Target, the GAF domain-containing protein from Acidobacteriota bacterium: MGNFYTNITLRGVGQDEVTEFLTRQGTNAYVTPTKNEFTVVCEERCDTQEQGELERVASELSARFHCPALVVLNHDDDILWFKLYSDGAALDEYNSAPGYFEGDDVPPYGGNAHQLCEIFGAGQNAAEVERILRSPDGSYRFAYERHIDLARALGLPSYTVGLGFNYLEEDETPLDDLDIGALKRTGG

Starting binder, a 68-residue minibinder: MDQYEKAFAKMNKAQFMKFEAKRFGKKLRQVVDMHGGNPSREFLREFLREFLEEFLEHYELFLELMRQ

Modelled complex:
């Protein structure tokens, strides 16, 4: 069937610091090794796909570490959603299929390509990111395909596509250059 | 699932069935495209089994919402 996953990509904070914070909070999560300044968090409650939980966790991490945080959600490979935080403040929101639950074909909404590229150090790719964000829903058969293009264009770790708490708990992780043995697990 | 609950609460049965039929068509097309237009019989059976389980969960939720 389609993919269901959520994760939060942080720029500028290391695995150990994030792991220590989440452990003190008693939060159930996986934290990736830091790669090219990026640390990815897969938090248990976020994988329920309740938007309020995604927003709360991403905002908190971005505020605590004074860094950008990009929280992404893939719903059944029909919707790619993300929200960008920096220092606790929401800066951007994107939905590839905003009419999905009304049964309506509505073009992708939101997403500021220039800002995303500036924040993630991919300034030369703004035109490509814009094309990816604006491509009609039918241009991508699966939301993970749009996510692949976006992650590559922004220079994010490739394993942000398909990485989620529930997938990690079920040992259904995507086959990319993620060292599973280097993951840190927090909470119970 | 919170989003499905919100959506289904606004639907009658005809709208619900139309929504699920559209979702099925999209998922089936995705499976067919993934296999170059020729998915195996075994893969089609697994896809149909998984979709049926999702549909039944949605239908039970829809019926519960209609009774409230």
């Amino acid at each position: 069937m389609g993919n269901f996953y959520t994760n939060i990509t942080l720029r500028g904070v290391g695995q150990d610091e994030v792991t220590e914070f989440l452990t003190r909070q008693g939060t159930n999560a996986y934290v990736t090794p830091t790669k090219n300044e990026f640390t990815v968090v897969c938090e248990e409650r976020c994988d329920t796909q309740e938007q309020g939980e995604l927003e709360r966790v991403a905002s908190e991490l971005s505020a605590r570490f004074h860094c950008p945080a990009l929280v992404v959600l893939n719903h059944d490979d029909d919707i790619l959603w993300f929200k960008l935080y920096s220092d606790g403040a929401a800066l951007d929101e994107y939905n590839s299929a905003p009419g999905y639950f009304e049964g309506d074909d509505v073009p992708p909404y939101g997403g500021n390509a220039h800002q995303l590229c500036e924040i993630f150090g991919a300034g030369q790719n703004a035109a490509e990111v814009e094309r990816i964000l604006r491509s009609p829903d039918g241009s991508y058969r699966f939301a993970y395909e749009r996510h692949i293009d976006l992650a590559r264009a922004l220079g994010l770790p490739s394993y942000t596509v398909g990485l989620g708490f529930n997938y990690l708990e079920e040992d259904e992780t995507p086959l990319d250059d993620l060292d599973i043995g280097a993951l840190k697990r927090t909470g119970g | 699932m919170d989003q499905y609950e919100k959506a289904f609460a606004k639907m009658n049965k005809a709208q619900f069935m139309k929504f699920e039929a559209k979702r099925f068509g999209k998922k089936l097309r995705q499976v067919v495209d993934m296999h170059g237009g020729n998915p195996s019989r075994e893969f089609l059976r697994e896809f149909l089994r998984e979709f049926l389980e999702e549909f039944l969960e949605h239908y039970e939720l829809f019926l519960e919402l209609m009774r409230q």

All the structures and binding effects described here were computed; none were measured.

## Mutant 1: K22N

This substitution replaced the binder's Lys22, on helix 2, with asparagine, and the mutant came out level with the starting design in the prediction. Lys22 had formed a salt bridge with the target's Asp105 and a hydrogen bond to the backbone of Gly103. Asn22 is shorter and uncharged, and it kept only a marginal contact with Gly103. Gln3 and Gln30 of the binder gained small contacts elsewhere, which may have made up for the loss. The starting design remained the incumbent.

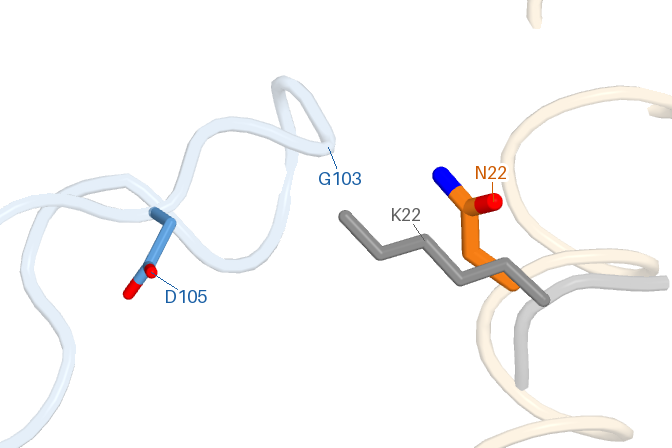
Close-up of K22N with the old side chain in gray, the new one in orange and the target's Gly103 and Asp105 in blue. Only one of the repeated predictions is pictured each time, with dashes for its possible hydrogen bonds; the text counts only contacts that most of the models share.

## Mutant 2: Y4M

Here Tyr4, on the binder's helix 1, became methionine, and again the score barely separated mutant from incumbent. Tyr4 had hydrogen-bonded to the target's His75 and Tyr100 while lying against His75 and Phe101. Met4 cannot make those side-chain hydrogen bonds and kept only the Phe101 contact. The binder's Met1, however, now reached the target's Leu73, His75 and Phe101, and this added nonpolar contact plausibly offset the lost polar ones. The starting design was kept.

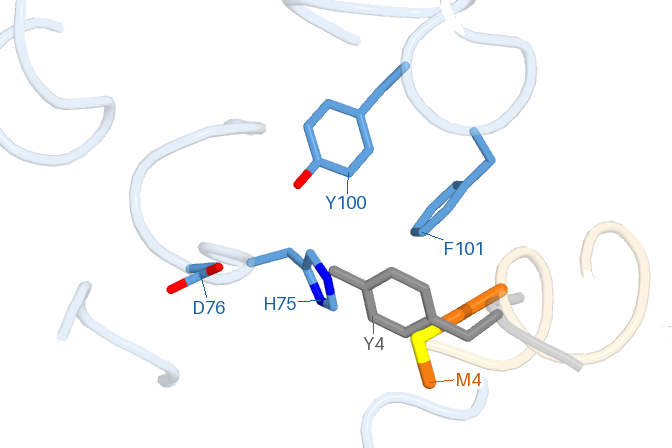
Close-up of Y4M with the target's His75, Asp76, Tyr100 and Phe101.

## Mutant 3: Q30W

With Gln30, on helix 2, changed to tryptophan, the mutant was inferior by the score. Gln30 had hydrogen-bonded to the target's Asp78 and to the backbone of Arg141, and had also touched Phe142. For Trp30 the model offered no dependable placement of the binder, so its contacts cannot be read. A likely reason is that the large, mostly nonpolar ring could not replace a compact amide that served two polar partners. The incumbent did not change.

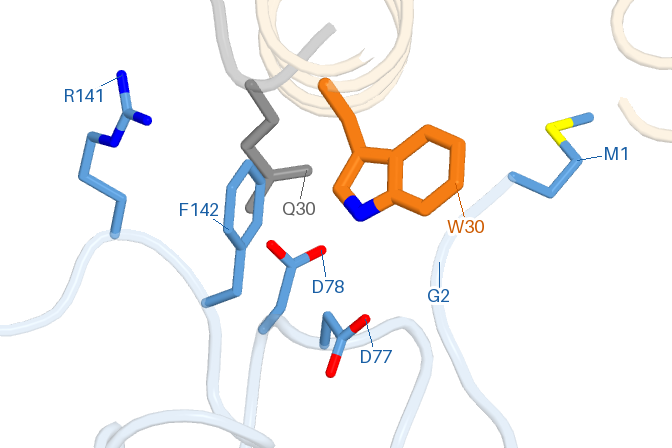
Close-up of Q30W with the target's Met1, Gly2, Asp77, Asp78, Arg141 and Phe142.

## Mutant 4: D33E

The next substitution lengthened an acidic side chain on helix 2, aspartate to glutamate at position 33, and the result was a tie with the incumbent. Asp33 had rested against the target's Arg141; Glu33 only grazed it. Since the charge was the same and the contact small in both cases, little difference would be expected. The starting design stayed in place.

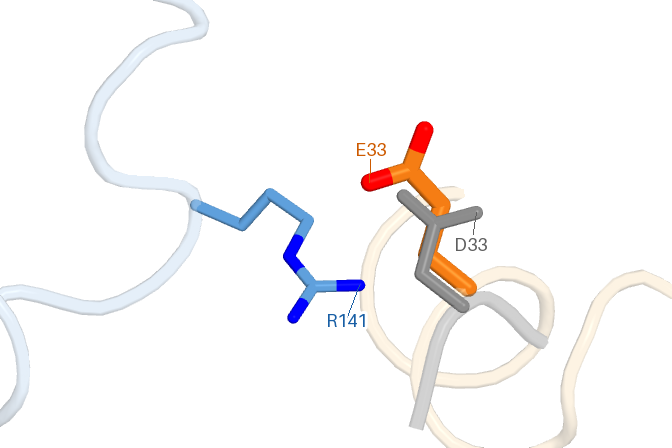
Close-up of D33E with the target's Arg141.

## Mutant 5: F47N

Phe47, on the binder's helix 3, was replaced by asparagine, and the mutant fell behind in the prediction. The phenylalanine had covered the target's Met1, a nonpolar contact at the edge of the interface. With Asn47 the predicted complex was too uncertain to interpret. A small polar side chain is a poor substitute for an aromatic one against methionine, which probably contributed. The starting design was still the incumbent.

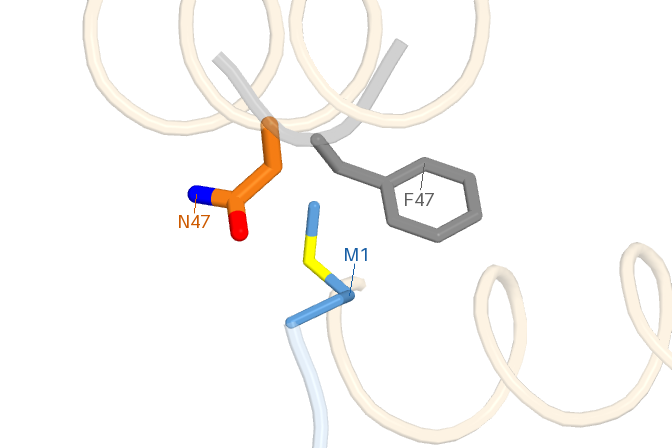
Close-up of F47N with the target's Met1.

## Mutant 6: K26Y

Lys26, in the middle of helix 2, became tyrosine, and by the score this mutant was inferior. Lys26 had bridged two acidic residues of the target, Asp78 and Asp137. Tyrosine carries no positive charge to offer them, and the model did not settle on a trustworthy pose. Loss of that charge is the simplest explanation. The incumbent was retained.

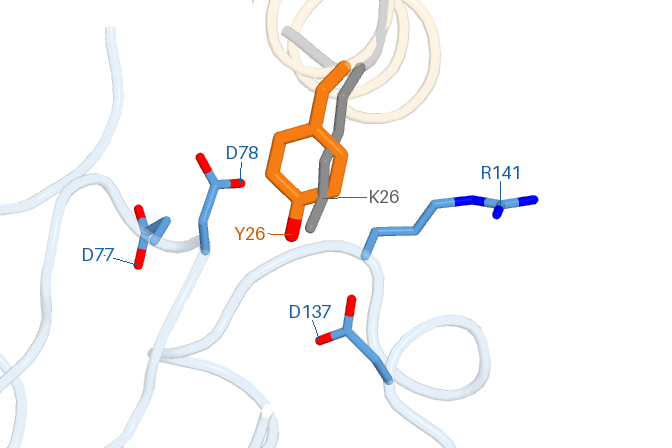
Close-up of K26Y, with the variant laid onto the earlier design's pose, showing the target's Asp77, Asp78, Asp137 and Arg141.

## Mutant 7: R23Q

This mutant, with glutamine in place of Arg23 on helix 2, also came out behind. Arg23 had formed a salt bridge with the target's Asp76. Gln23 is polar but neutral, and the predicted pose was again unreliable. As with Lys26, the missing positive charge opposite an aspartate is the likely cause. The starting design was carried on.

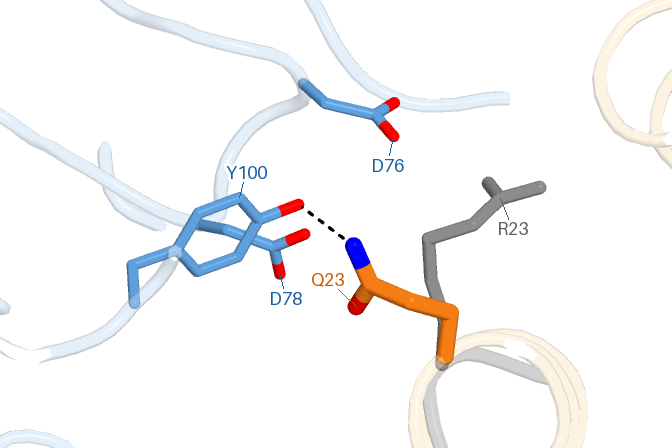
Close-up of R23Q with the target's Asp76, Asp78 and Tyr100.

## Mutant 8: D2N

Asp2, in the loop ahead of helix 1, was changed to asparagine, and the mutant came out ahead in the prediction. Asp2 had held no steady contact with the target, whereas Asn2 settled against Phe4. Nearby, the binder's Gln3 reached Leu73 and Tyr4 reached Phe4, although Tyr4 gave up its hydrogen bonds to His75 and Tyr100. A neutral amide is probably easier to place against an aromatic ring than a charged carboxylate. The D2N design became the new incumbent.

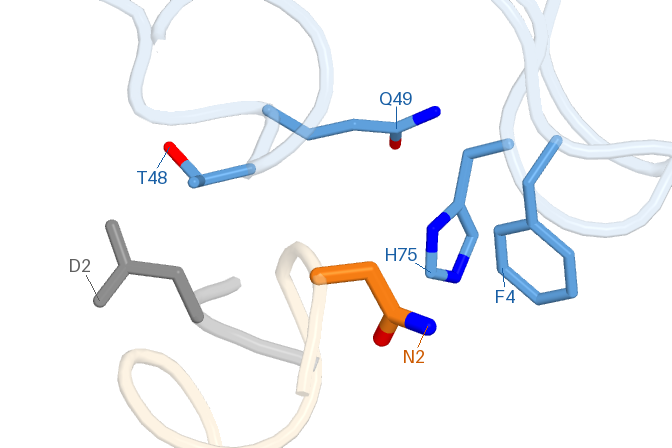
Close-up of D2N, with the old binder laid onto the new pose, showing the target's Phe4, Thr48, Gln49 and His75.

## Mutant 9: A7F

Alanine to phenylalanine at position 7, on the helix 1 face that meets the target, gave a mutant inferior by the score. Both Ala7 and Phe7 touched the target's Phe101, so the direct contact does not account for the drop. Around it, Gln3 lost Leu73, and Tyr4 lost Phe4 and a hydrogen bond to Asp76, while new polar contacts formed at Gln3, Tyr4 and Lys18. The extra bulk may have disturbed the neighboring fit. The D2N design remained the incumbent.

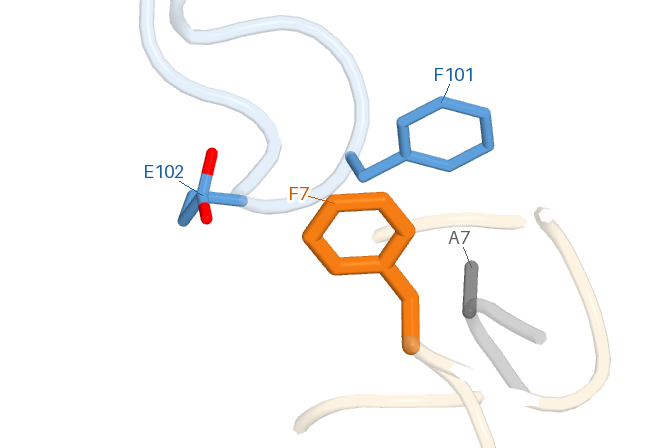
Close-up of A7F with the target's Phe101 and Glu102.

## Mutant 10: Q3H

Histidine replaced Gln3, near the start of helix 1, and the mutant finished far behind the incumbent. Gln3 had hydrogen-bonded to the target's Gln49 and lain across Leu73, His75 and Phe101. His3 kept Phe101 and a hydrogen bond to the backbone of Gln49, but lost Leu73 and His75, and Tyr4 beside it came away from Phe4. The shorter reach of histidine may explain the lost contacts. D2N was not displaced.

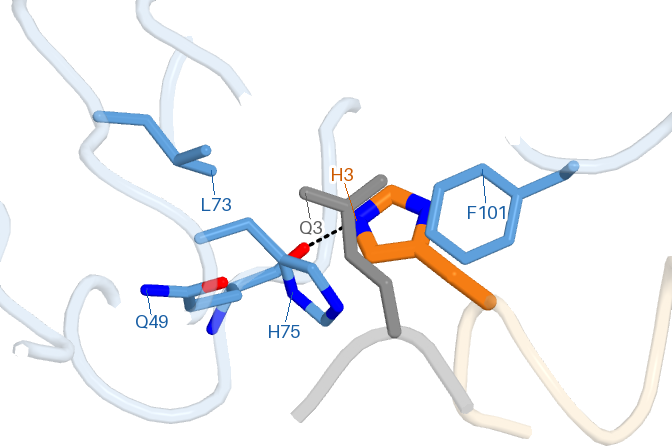
Close-up of Q3H with the target's Gln49, Leu73, His75 and Phe101.

## Mutant 11: A7G

Position 7 was revisited, this time with glycine, and the mutant was behind in the prediction. Ala7's contact with the target's Phe101 shrank to almost nothing. On helix 2, Lys22 lost its salt bridge with Asp105 and Gln30 its hydrogen bond to Asp78. Glycine has no side chain to fill the space and tends to loosen helices, either of which could have hurt. The incumbent stood.

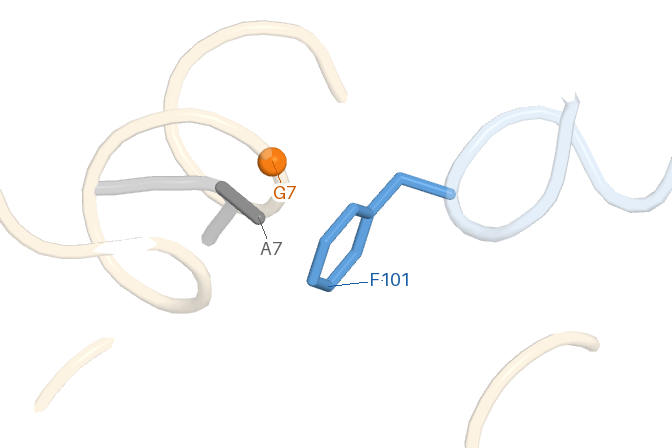
Close-up of A7G with the target's Phe101.

## Mutant 12: K22E

Glutamate at position 22 reversed the charge of the lysine on helix 2, yet the mutant matched the incumbent closely. Lys22's salt bridge with the target's Asp105 and its hydrogen bond to the backbone of Gly103 both disappeared, leaving Glu22 a faint contact with Gly103. Asn2 gained a hydrogen bond to the backbone of Thr48, while Gln30 lost the one to Asp78. Like K22N, this suggests that the salt bridge contributed little to the score. D2N was kept.

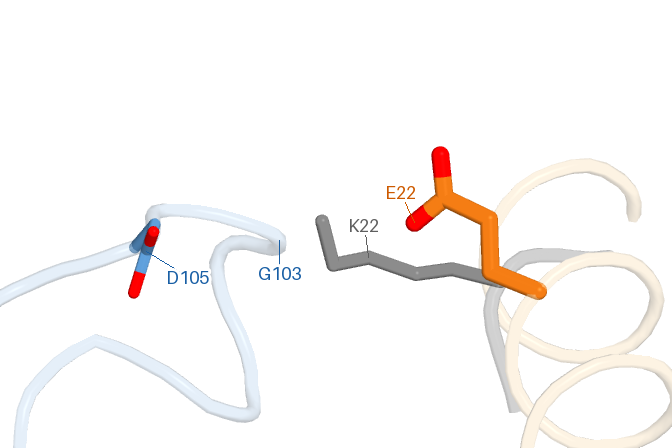
Close-up of K22E with the target's Gly103 and Asp105.

## Mutant 13: K6Y

Lys6, on helix 1, was replaced by tyrosine, and the mutant was superior by the score. Lys6 had made only passing contact with the target's Glu50. Tyr6 lay against Glu50 and hydrogen-bonded to the backbone of Thr48, and on helix 2 Gln30 and Met34 both came up against Arg141. Tyrosine can combine ring contact with a hydrogen bond, which probably suited this spot better. The design with D2N and K6Y became the incumbent.

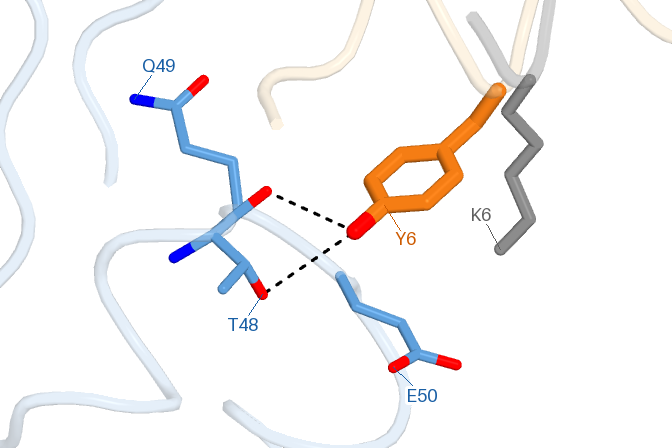
Close-up of K6Y with the target's Thr48, Gln49 and Glu50.

## Mutant 14: M34F

Met34, toward the end of helix 2, became phenylalanine, and this mutant dropped far behind. Met34 had touched both Arg141 and Phe142 of the target; Phe34 kept only Phe142. Tyr6 also lost Glu50, and Tyr4 lost Asp76 while gaining a hydrogen bond to His75. The more rigid ring may have fitted less well than methionine's flexible chain, though the contacts alone hardly explain so large a fall. The incumbent was unchanged.

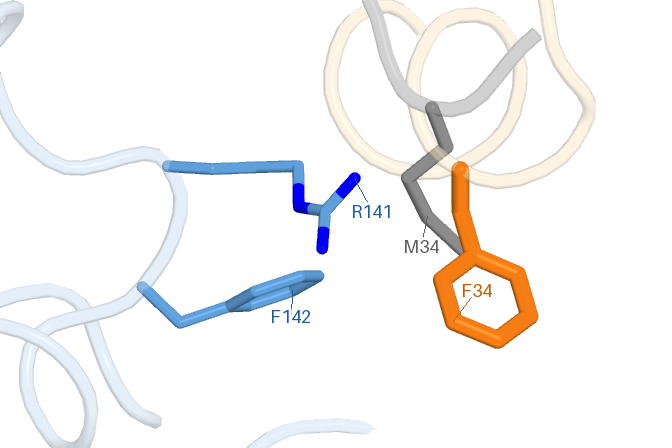
Close-up of M34F with the target's Arg141 and Phe142.

## Mutant 15: K22F

Phenylalanine was the third replacement for Lys22, and it put the mutant far ahead in the prediction. The salt bridge with the target's Asp105 was gone, but Phe22 lay against Tyr100, Gly103 and Asp104. Lys26 also moved against Tyr100, giving up its salt bridge with Asp78, and Gln30 and Met34 withdrew from Arg141. Contact between aromatic side chains is the likeliest source of the gain. The design with D2N, K6Y and K22F became the incumbent.

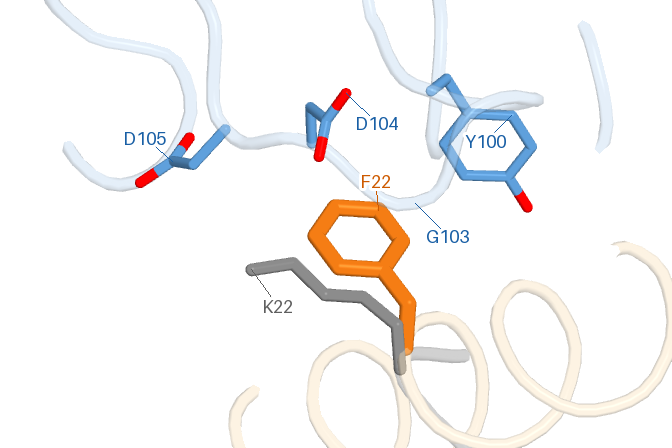
Close-up of K22F with the target's Tyr100, Gly103, Asp104 and Asp105.

## Mutant 16: N2Q

The last substitution lengthened Asn2, in the loop before helix 1, to glutamine, and the two designs were indistinguishable by the score. Asn2 had touched the target's Phe4 and Gln49; Gln2 touched Thr48 instead. Gln3 took up the contact with Phe4 and hydrogen-bonded to the backbone of Asp47, but left Phe101. One set of contacts seems to have been exchanged for another of similar worth. The incumbent kept its place.

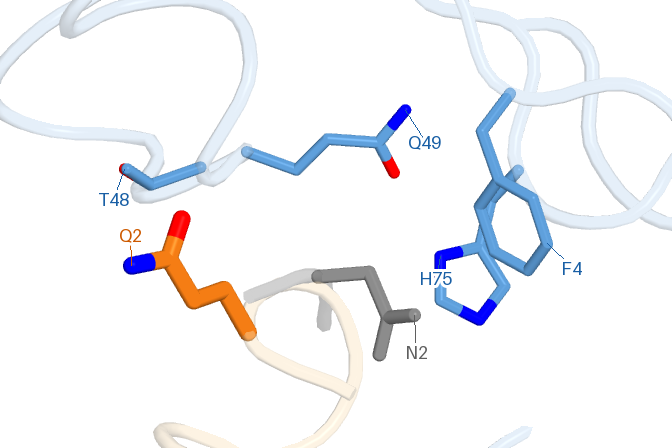
Close-up of N2Q with the target's Phe4, Thr48, Gln49 and His75.

## The best design

The best design overall was the incumbent from K22F, which carries D2N, K6Y and K22F and was predicted to be far superior to the starting binder: MNQYEYAFAKMNKAQFMKFEAFRFGKKLRQVVDMHGGNPSREFLREFLREFLEEFLEHYELFLELMRQ

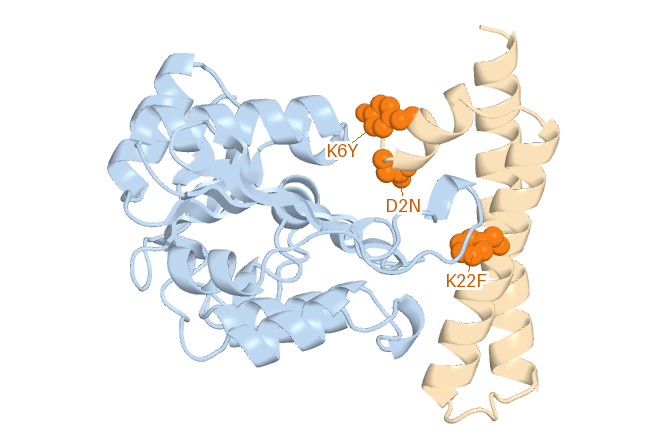
The whole final complex, with the target in pale blue, the binder in pale orange and the side chains that differ from the start as orange spheres.

## What this target wants from a binder

The predictions favor a binder whose first two helices carry most of the interface. On helix 1, position 7 wants alanine, since both glycine and phenylalanine scored worse beside Phe101. Position 3 favors glutamine over histidine, and position 6 favors tyrosine over lysine near Thr48 and Glu50. Position 4 tolerated methionine in place of tyrosine. In the loop before the helix, a neutral amide at position 2 is preferred to aspartate, and asparagine and glutamine serve equally well.

On helix 2, position 22 wants an aromatic side chain against Tyr100 and Gly103; lysine, asparagine and glutamate all scored well below phenylalanine. Positions 23 and 26 appear to need their positive charges, facing the target's cluster of Asp76, Asp78 and Asp137. Position 30 favors glutamine over tryptophan, and position 34 methionine over phenylalanine, near Arg141 and Phe142. Position 33 accepts either acid. On helix 3, phenylalanine at position 47 was preferred to asparagine, though this was tested only in the starting design.

What to avoid, then, is neutralizing the lysine and arginine that face the aspartates, or adding bulk where a small or flexible side chain already fits. An added aromatic helped at positions 6 and 22 but not at 7, 26, 30 or 34, so each site has to be judged by its own neighbors.